Interviewer: The target is DSBA oxidoreductase from Streptomyces: MTMSESSPAAAAAPVLDVWCELQCPDCRTALDDLRALRARYGDRLELRLRHFPLEKHRHSFAAAQAAEEALEQEQGWAYVEAVLGRVEELDRRGEPFLIEVARELGLDAEEFDTALIDGRHILIVDADHAEGKAIGVTGTPTYVIGGERLDGGKSQEGLRERIEEIADRLLAARED

The starting antibody Fv is: VH: QVQLQESGPGLVKPSQTLSLTCSFSGFSLSSSDVGVGWIRQPSGKGLEWLAYIKSDGDADYNPSLKSRLTISKDTSKNQVSLKITSVTAADTAVYFCARRRGGILDYWGQGTLVTVSS VL: DIQMTQSTSSLSASVGDRVTITCRASQRVSFYLAWYQQKPGKAVKLLIYYINNLESGVPSRFSGSGSGTDYTLTISSLQQEDFATYFCQQGYDNPTTFGQGTKLEIK

Predicted complex (target, then binder):
């Protein structure tokens, strides 16, 4: 006879899917909002990287694979932030820069290089890209939370506030 | 169905400008995930990439030919055009247009022969 | 420029044979390696993209392998319609470049 059966303790955290590619200037700009969301919600909101490489960016496909390798080595977002923060070096240097960032973060740079050469993550990248197209992603960044797609490719204005509104609603529903 | 088709003049005199048009269907350059490029093949020889254009109108050119090449697009007509100035006999080839995604040419046209002759 | 070398310009084979065509890049091309089939008077056809991925509609007797600088296209049991010229291509660096081609002929 516990007075209140609280919400299931194992309810999964709401997920913010972020379709992104690592040569995109708008994805670089979005880092401020992603940091703010991470600071506000912590583990109560899962930020999930979704790959959407763009043909107009030379190294987009390689950088997507590199981000996936960093995710396997448990530093996916740290890697994404480091690369986007220096996107001009990615533009100029390509894959050598991707491997250098892995080394700077203390990741296994030899495994990184092997993963790129092998193309081992390309199927994951292609699956994300295909899913993004199926739900109407046409550019980056694009956010999905609570079934709502929010396009950040031309303007970030108001998007964080909308994401927070949806996240708070979903979190409130978990408590019930 | 993705399809591409080249059209061109067939015969061009030396020193003239060669103009080629690629008409395509089943996709659009309004989407940033693809581009369209031009490749040529002289008789009995290998394939040589010339140029490609992306959805934002940005273009890349083969550096060895860059001074003579202009690629452009008309997104509303699903067309991409290539001009080659000051042609010589060395420009005689079959010209292909193709769709590009992630460095790969996934759909090609049938090709059109252009002969440069006096 | 990255040179793509197909050391064999012509191969003779019979229907049913296993055929291997090789391609070497002069430097790293990462995963940006594709194989194409060309028949006279027809559009060039993508067979294999990103080293070993079979393009939709390509028969499963075609396969790709390799890494680094050395790549192969294999046809496990040659069919009459497979007599063609085969090119490798790198999409890693500009200018994108092709191998010289390997013509597969009926023995």
């Amino acid at each position: 006879m516990t007075m209140s059966e609280s919400s299931p303790a194992a309810a999964a955290a709401p997920v913010l899917d972020v379709w992104c590619e690592l040569q995109c200037p708008d994805c670089r700009t979005a880092l401020d909002d992603l940091r703010a969301l991470r600071a506000r919600y912590g583990d109560r909101l899962e930020l999930r990287l979704r790959h959407f490489p763009l043909e107009k960016h030379r190294h987009s496909f390689a950088a997507a694979q590199a981000a996936e390798e960093a995710l396997e080595q448990e530093q996916g977002w740290a890697y994404v932030e480091a690369v986007l923060g220096r996107v001009e070096e990615l533009d100029r240097r390509g894959e050598p820069f991707l491997i250098e960032v892995a080394r700077e973060l203390g990741l296994d740079a030899e495994e990184f290089d092997t993963a790129l050469i092998d193309g081992r993550h390309i199927l994951i990248v292609d699956a994300d890209h295909a899913e993004g197209k199926a739900i109407g992603v046409t550019g980056t960044p694009t956010y999905v939370i609570g079934g709502e797609r929010l396009d950040g490719g031309k303007s970030q204005e108001g998007l964080r506030e909308r994401i927070e509104e949806i996240a708070d609603r979903l979190l409130a529903a978990r408590e019930d | 169905q993705v399809q591409l088709q080249e059209s061109g003049p067939g015969l061009v005199k030396p020193s003239q400008t060669l103009s080629l048009t690629c008409s395509f269907s089943g996709f659009s350059l309004s989407s940033s995930d693809v581009g369209v490029g031009w490749i040529r093949q002289p008789s009995g020889k290998g394939l040589e990439w010339l140029a490609y254009i992306k959805s934002d109108g940005d273009a890349d050119y083969n550096p060895s030919l860059k001074s003579r090449l202009t690629i452009s697009k008309d997104t509303s007509k699903n067309q991409v055009s290539l001009k080659i100035t000051s042609v010589t006999a060395a420009d005689t080839a079959v010209y292909f247009c193709a769709r590009r995604r992630g460095g790969i040419l996934d759909y090609w046209g049938q090709g059109t022969l252009v002969t440069v002759s006096s | 420029d990255i040179q793509m070398t197909q050391s064999t310009s012509s191969l003779s084979a019979s229907v049913g044979d296993r055929v291997t065509i090789t391609c070497r890049a002069s430097q790293r091309v990462s995963f940006y390696l594709a194989w194409y089939q060309q028949k006279p008077g027809k559009a060039v056809k993508l067979l294999i993209y990103y080293i070993n991925n079979l393009e939709s509609g390509v028969p499963s007797r075609f396969s790709g392998s390799g890494s680094g600088t050395d790549y192969t296209l294999t046809i496990s049991s040659l069919q009459q319609e497979d007599f063609a010229t085969y090119f490798c291509q790198q999409g890693y660096d500009n200018p994108t470049t092709f191998g010289q081609g390997t013509k597969l002929e009926i023995k």

All structures and outcomes come from a structure prediction model and its rating of the interface, with nothing measured in a lab.

Numbering sequentially along each chain, the first round is VL Arg28→His. What happens?

Designer: It is far inferior to the start by the score. VL Arg28 forms salt bridges with target Glu95 and Asp113 and rests against Ile117. With histidine, the model cannot place the antibody reliably. A shorter, mostly neutral side chain probably cannot bridge those acids. The start remains our reference.

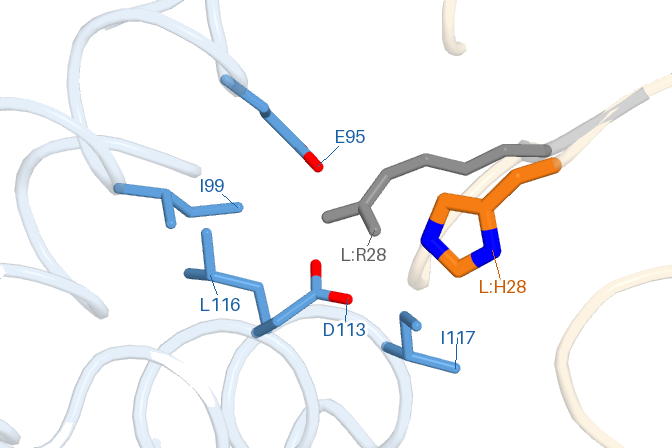
VL Arg28→His overlaid on the earlier pose, with the old side chain gray, the new one orange, and target Glu95, Asp113 and Ile117 blue. Throughout, dashed lines are the polar contacts of just the one model drawn; a bond that most other predictions lack is treated as absent in the text.

Interviewer: What about VH Ser32→Arg?

Designer: It comes out far behind in the prediction. The serine hydrogen-bonds to the backbones of target Glu55 and Thr138. Arginine may be too bulky for that close approach, though the variant gives no dependable structure to check.

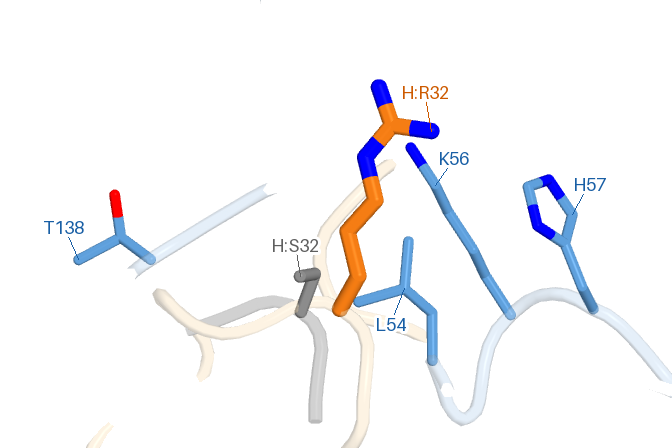
VH Arg32 in place of serine, overlaid on the earlier pose near target Leu54, Lys56, His57 and Thr138.

Interviewer: And VL Tyr32→Phe together with VL Tyr49→Phe?

Designer: That is a much poorer predicted binder, with no settled placement. VL Tyr32 hydrogen-bonds to the backbone of target Ala62, while framework VL Tyr49 only grazes target Asp126. Losing the former's hydroxyl is a plausible cause, but this round cannot separate the substitutions.

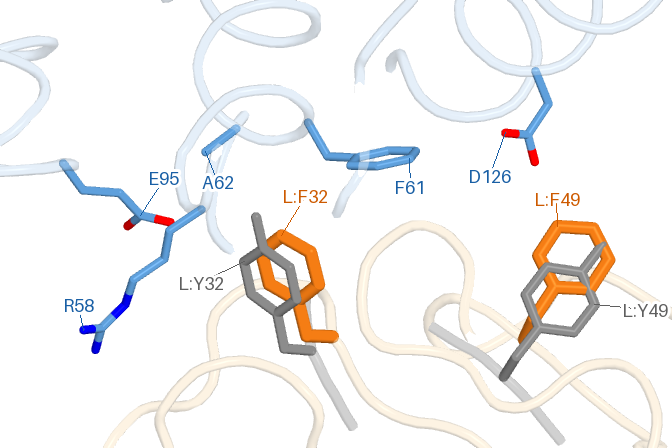
VL Tyr32→Phe and VL Tyr49→Phe with target Arg58, Phe61, Ala62, Glu95 and Asp126.

Interviewer: How do VH Arg100→Ser and VL Phe31→Lys fare together?

Designer: They are computed to be strongly unfavorable. VH Arg100 makes a salt bridge with target Glu55, and VL Phe31 lies against target Phe61, Ala62, Gln65 and Ile122. The variant's docking is uncertain. Removing the first charge or putting a new one into a largely nonpolar patch could each be responsible.

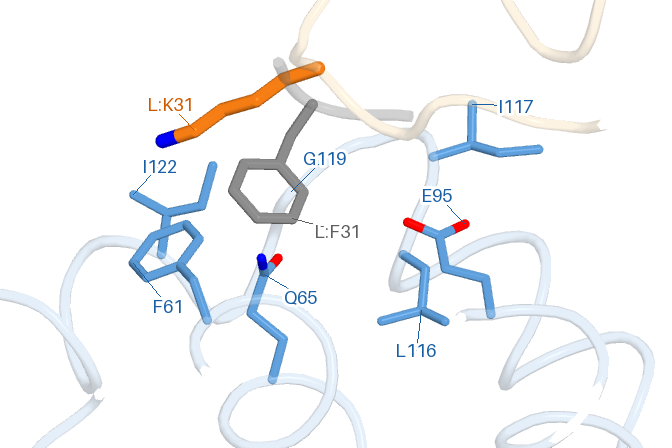
VL Phe31→Lys with target Phe61, Gln65, Ile122 and nearby residues.

Interviewer: What does VH Gly35→Ser do?

Designer: It is superior by the score and becomes the reference. Glycine at this CDR-H1 position hardly reaches target Glu55, whereas serine sits against it and makes a hydrogen bond. A small hydroxyl seems well suited to that acid. Elsewhere, VL Asp93 gains a salt bridge with target Arg58, and VH Ser32 loses its bond to target Thr138.

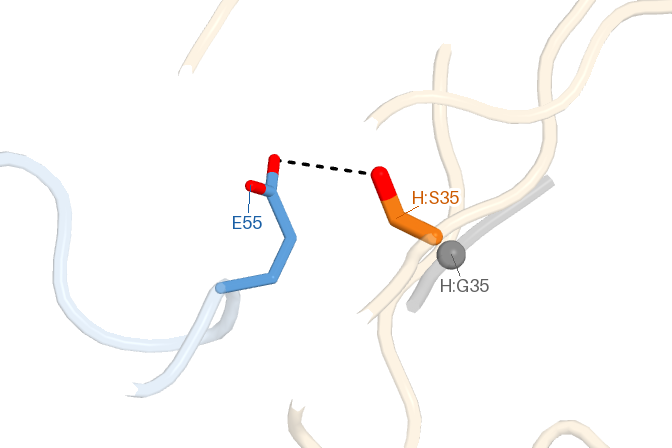
VH Gly35→Ser with target Glu55.

Interviewer: Next comes VH Ser35→Gly with VL Tyr32→Leu.

Designer: The pair comes out far behind in the prediction. The reversion removes the hydroxyl that bonds to target Glu55, and VL Tyr32 only brushes target Arg58, Phe61, Ala62 and Glu95 in the reference. No reliable complex emerges. Since the start docks with glycine, I suspect the leucine, although those light contacts do not explain why.

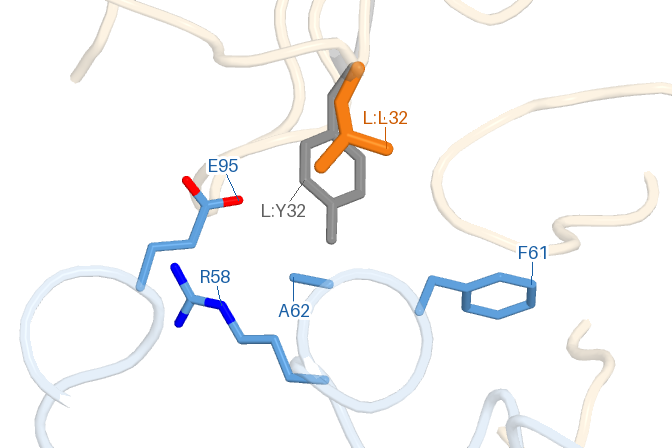
VL Tyr32→Leu overlaid on the earlier pose, with target Arg58, Phe61, Ala62 and Glu95.

Interviewer: And VL Arg28→Asn?

Designer: By the score it is far inferior, and its placement is uncertain. Asparagine is polar but short and uncharged, so it presumably cannot replace the salt bridges to target Glu95 and Asp113.

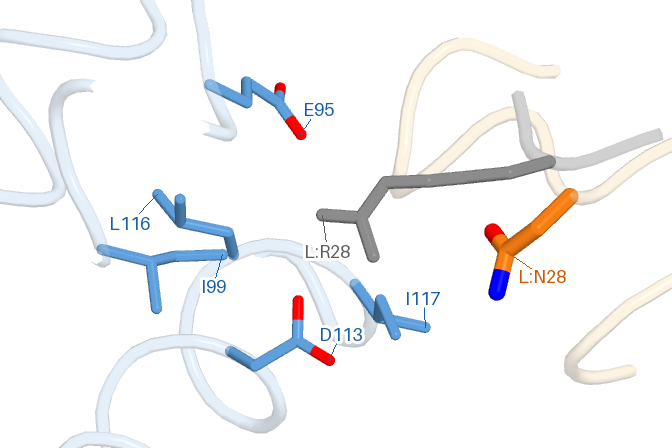
VL Arg28→Asn overlaid on the earlier pose, with target Glu95, Asp113 and Ile117.

Interviewer: What follows from VH Arg100→Tyr?

Designer: A much poorer predicted binder, which the model cannot dock with confidence. This time the CDR-H3 arginine changes alone. Losing its salt bridge with target Glu55 is the likely cause, though the ring may also fit badly.

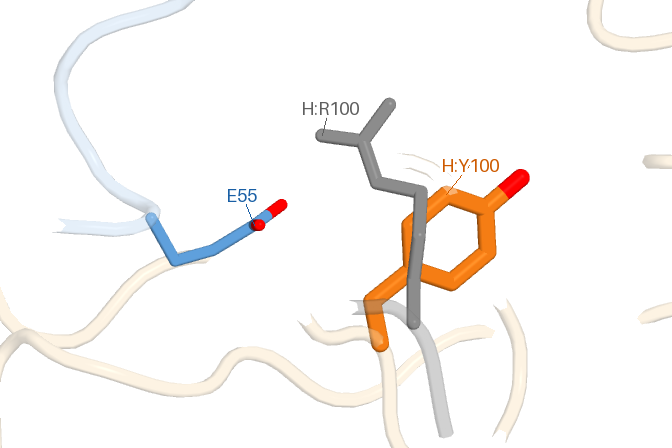
VH Arg100→Tyr with target Glu55.

Interviewer: How about VH Lys54→Tyr?

Designer: It comes out far ahead in the prediction and joins VH Ser35 in the reference. The CDR-H2 lysine lies against target Lys56, while tyrosine contacts both Glu55 and Lys56. VH Asp56 also gains a salt bridge with target Lys56, and VH Ser32 a backbone hydrogen bond with target Thr138. I infer that a neutral ring suits the target's lysine better than another positive charge does.

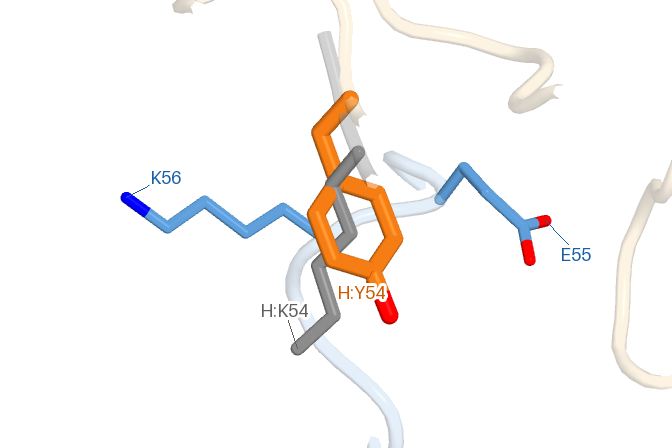
VH Lys54→Tyr with target Glu55 and Lys56.

Interviewer: And VL Tyr50→Leu?

Designer: It is computed to be strongly unfavorable. The CDR-L2 tyrosine touches target Ile122, and leucine touches both Ile122 and Phe61, so local contacts do not explain the result. The cost may lie elsewhere: VH Arg101 loses its salt bridge with target Asp126 and its contact with Phe61, and VH Ser35 no longer nestles against target Glu55.

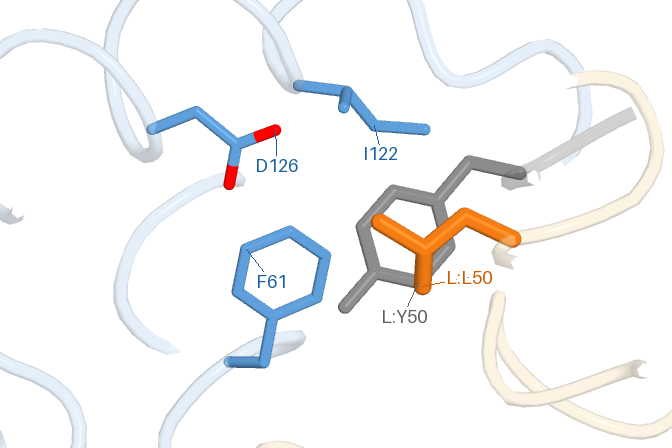
VL Tyr50→Leu with target Phe61, Ile122 and Asp126.

Interviewer: What happens with VH Arg100→Lys?

Designer: It is about level by the score, so the reference keeps arginine. Lysine preserves the packing and salt bridge with target Glu55, although VH Ser32 loses its backbone bond to target Thr138. Set beside the serine and tyrosine variants, this suggests that the position needs a long, positive side chain.

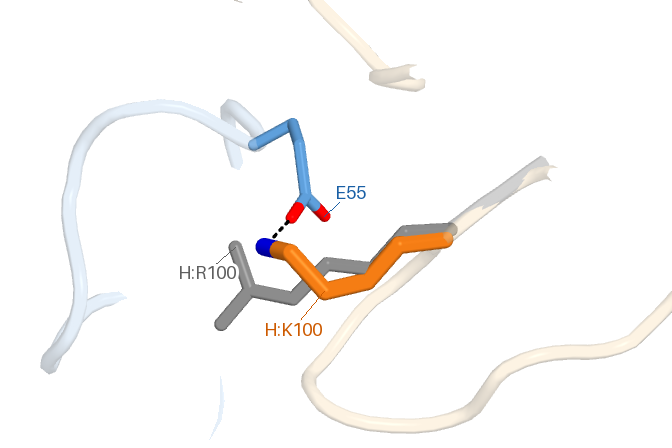
VH Arg100→Lys with target Glu55.

Interviewer: The next round is VL Ser30→Val.

Designer: That is a poorer predicted binder. This CDR-L1 serine hydrogen-bonds to target Glu95 and the backbone of Leu116. Valine merely leans on Glu95, and a new bond from VL Tyr32 to the backbone of target Arg58 apparently does not compensate.

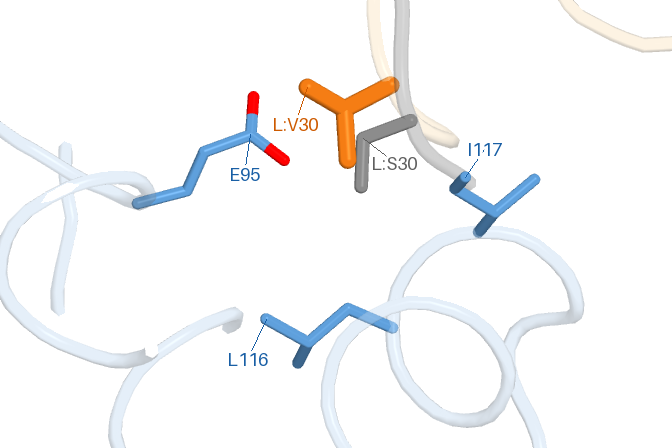
VL Ser30→Val with target Glu95, Leu116 and Ile117.

Interviewer: And VL Ser30→Thr?

Designer: It also comes out behind in the prediction. Threonine has a hydroxyl, yet it makes neither of serine's hydrogen bonds and only skims target Glu95. Valine and threonine both branch close to the backbone, so the site probably needs serine's small size as well as its hydroxyl.

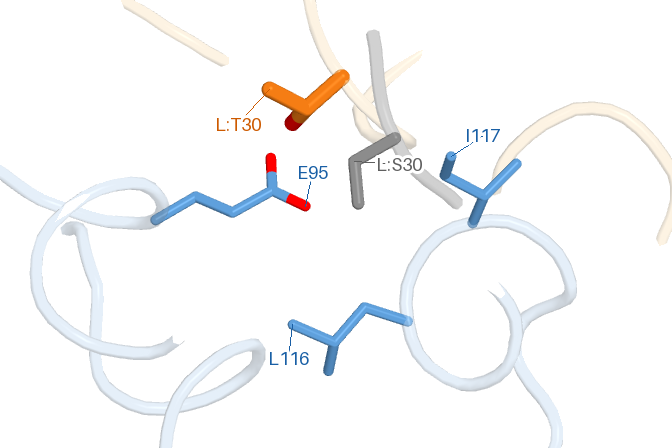
VL Ser30→Thr with target Glu95, Leu116 and Ile117.

Interviewer: What about VH Ser32→Thr with VH Gly102→Phe?

Designer: The pair gives a better predicted binder, and both enter the reference. VH Phe102 keeps glycine's backbone hydrogen bond to target Glu55 and adds packing against Pro53, Leu54, Glu55 and Phe61. VH Thr32 retains the backbone bond to target Glu55 but gives up serine's contacts with Leu54 and Thr138. VH Asp33 and VH Arg101 also shed some contacts. Covering nonpolar surface with the ring may outweigh these losses, but neither substitution appears alone, so neither can take the credit.

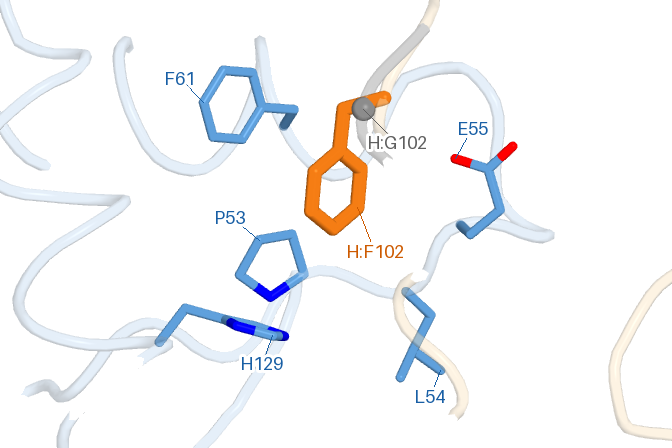
VH Gly102→Phe with target Pro53, Leu54, Glu55, Phe61 and His129.

Interviewer: How does VL Arg28→Pro fare?

Designer: It is inferior by the score. Proline makes no lasting target contact, so the salt bridges with Glu95 and Asp113 and the packing against Ile117 disappear. VL Ser30 also loses its bond to target Leu116. As with histidine and asparagine, the missing reach and charge are the likely reason.

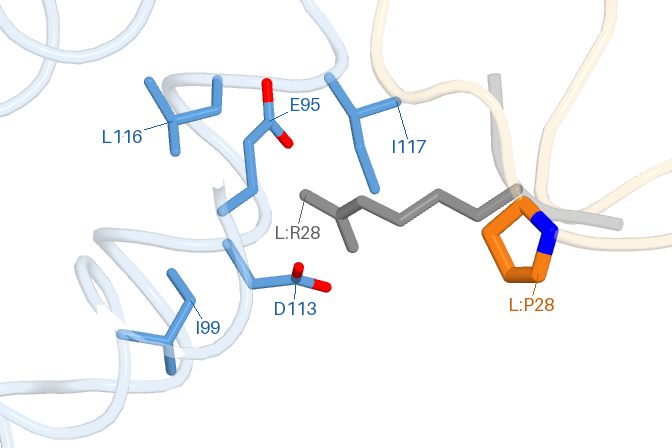
VL Arg28→Pro with target Glu95, Asp113, Leu116 and Ile117.

Interviewer: And VL Asn94→Asp?

Designer: The prediction is essentially unchanged, and asparagine stays. In CDR-L3 it hydrogen-bonds to and rests against target Arg58, while aspartate forms a salt bridge instead. Neighboring VL Asp93 already pairs with that arginine, which may be why another acid adds little.

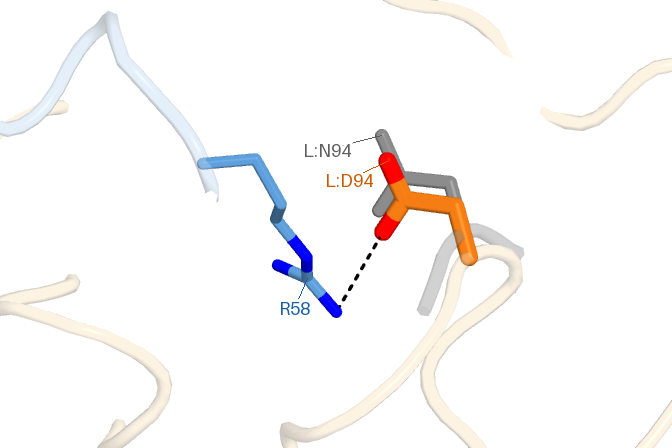
VL Asn94→Asp with target Arg58.

Interviewer: What does VL Tyr50→Leu do in the current reference?

Designer: It is computed to be unfavorable, though less severely than before. Tyrosine now contacts target Phe61 and Ile122, and leucine keeps only Ile122. Because leucine also falls behind in the earlier round, where it does touch Phe61, that lost contact cannot be the whole explanation.

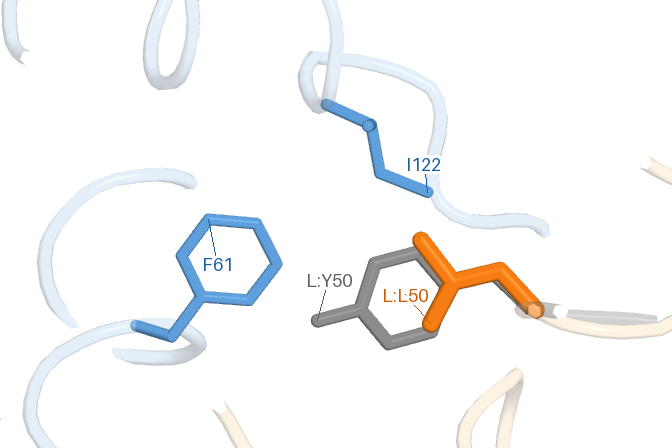
VL Tyr50→Leu with target Phe61 and Ile122.

Interviewer: Which design is best overall?

Designer: The one carrying VH Ser32→Thr, Gly35→Ser, Lys54→Tyr and Gly102→Phe, with VL unchanged. It is far superior to the start by the score, and its interface is predicted with confidence.

Its sequence is: VH: QVQLQESGPGLVKPSQTLSLTCSFSGFSLSSTDVSVGWIRQPSGKGLEWLAYIYSDGDADYNPSLKSRLTISKDTSKNQVSLKITSVTAADTAVYFCARRRFGILDYWGQGTLVTVSS VL: DIQMTQSTSSLSASVGDRVTITCRASQRVSFYLAWYQQKPGKAVKLLIYYINNLESGVPSRFSGSGSGTDYTLTISSLQQEDFATYFCQQGYDNPTTFGQGTKLEIK

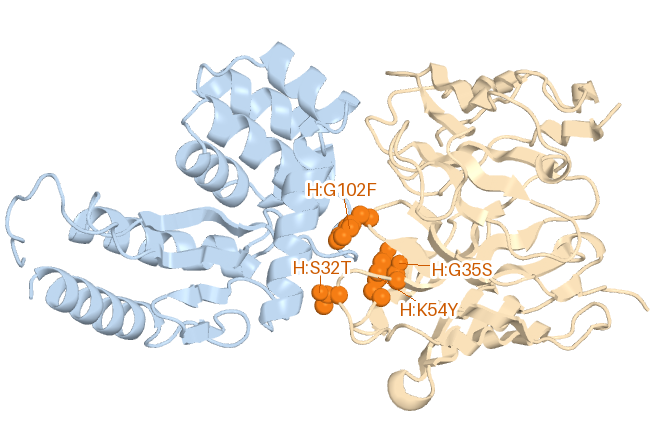
The whole final complex, with the target pale blue, the binder pale orange, and side chains that differ from the start as orange spheres.

Interviewer: So what does this target want from a binder?

Designer: The predictions favor surrounding the target's loop at Glu55 and Lys56. That means arginine or lysine at VH 100, a small hydroxyl at VH 35 and tyrosine at VH 54, with VH Asp56 and VH Asp58 pairing with the target's lysine. VH Phe102 over the adjacent nonpolar surface is favored in combination with VH Thr32.

On VL, they favor Arg28 reaching target Glu95 and Asp113, an unbranched Ser30 bonding to target Glu95 and Leu116, and Tyr50 beside target Ile122. VL Phe31 covers the patch around target Phe61, though its contribution is never isolated. VL 94 accepts asparagine or aspartate opposite target Arg58.

The predictions argue against removing the positive charge at VL 28 or VH 100, branching at VL 30, arginine at VH 32 and leucine at VL 50. Less certainly, they also argue against replacing VL Tyr32, however light its contacts look.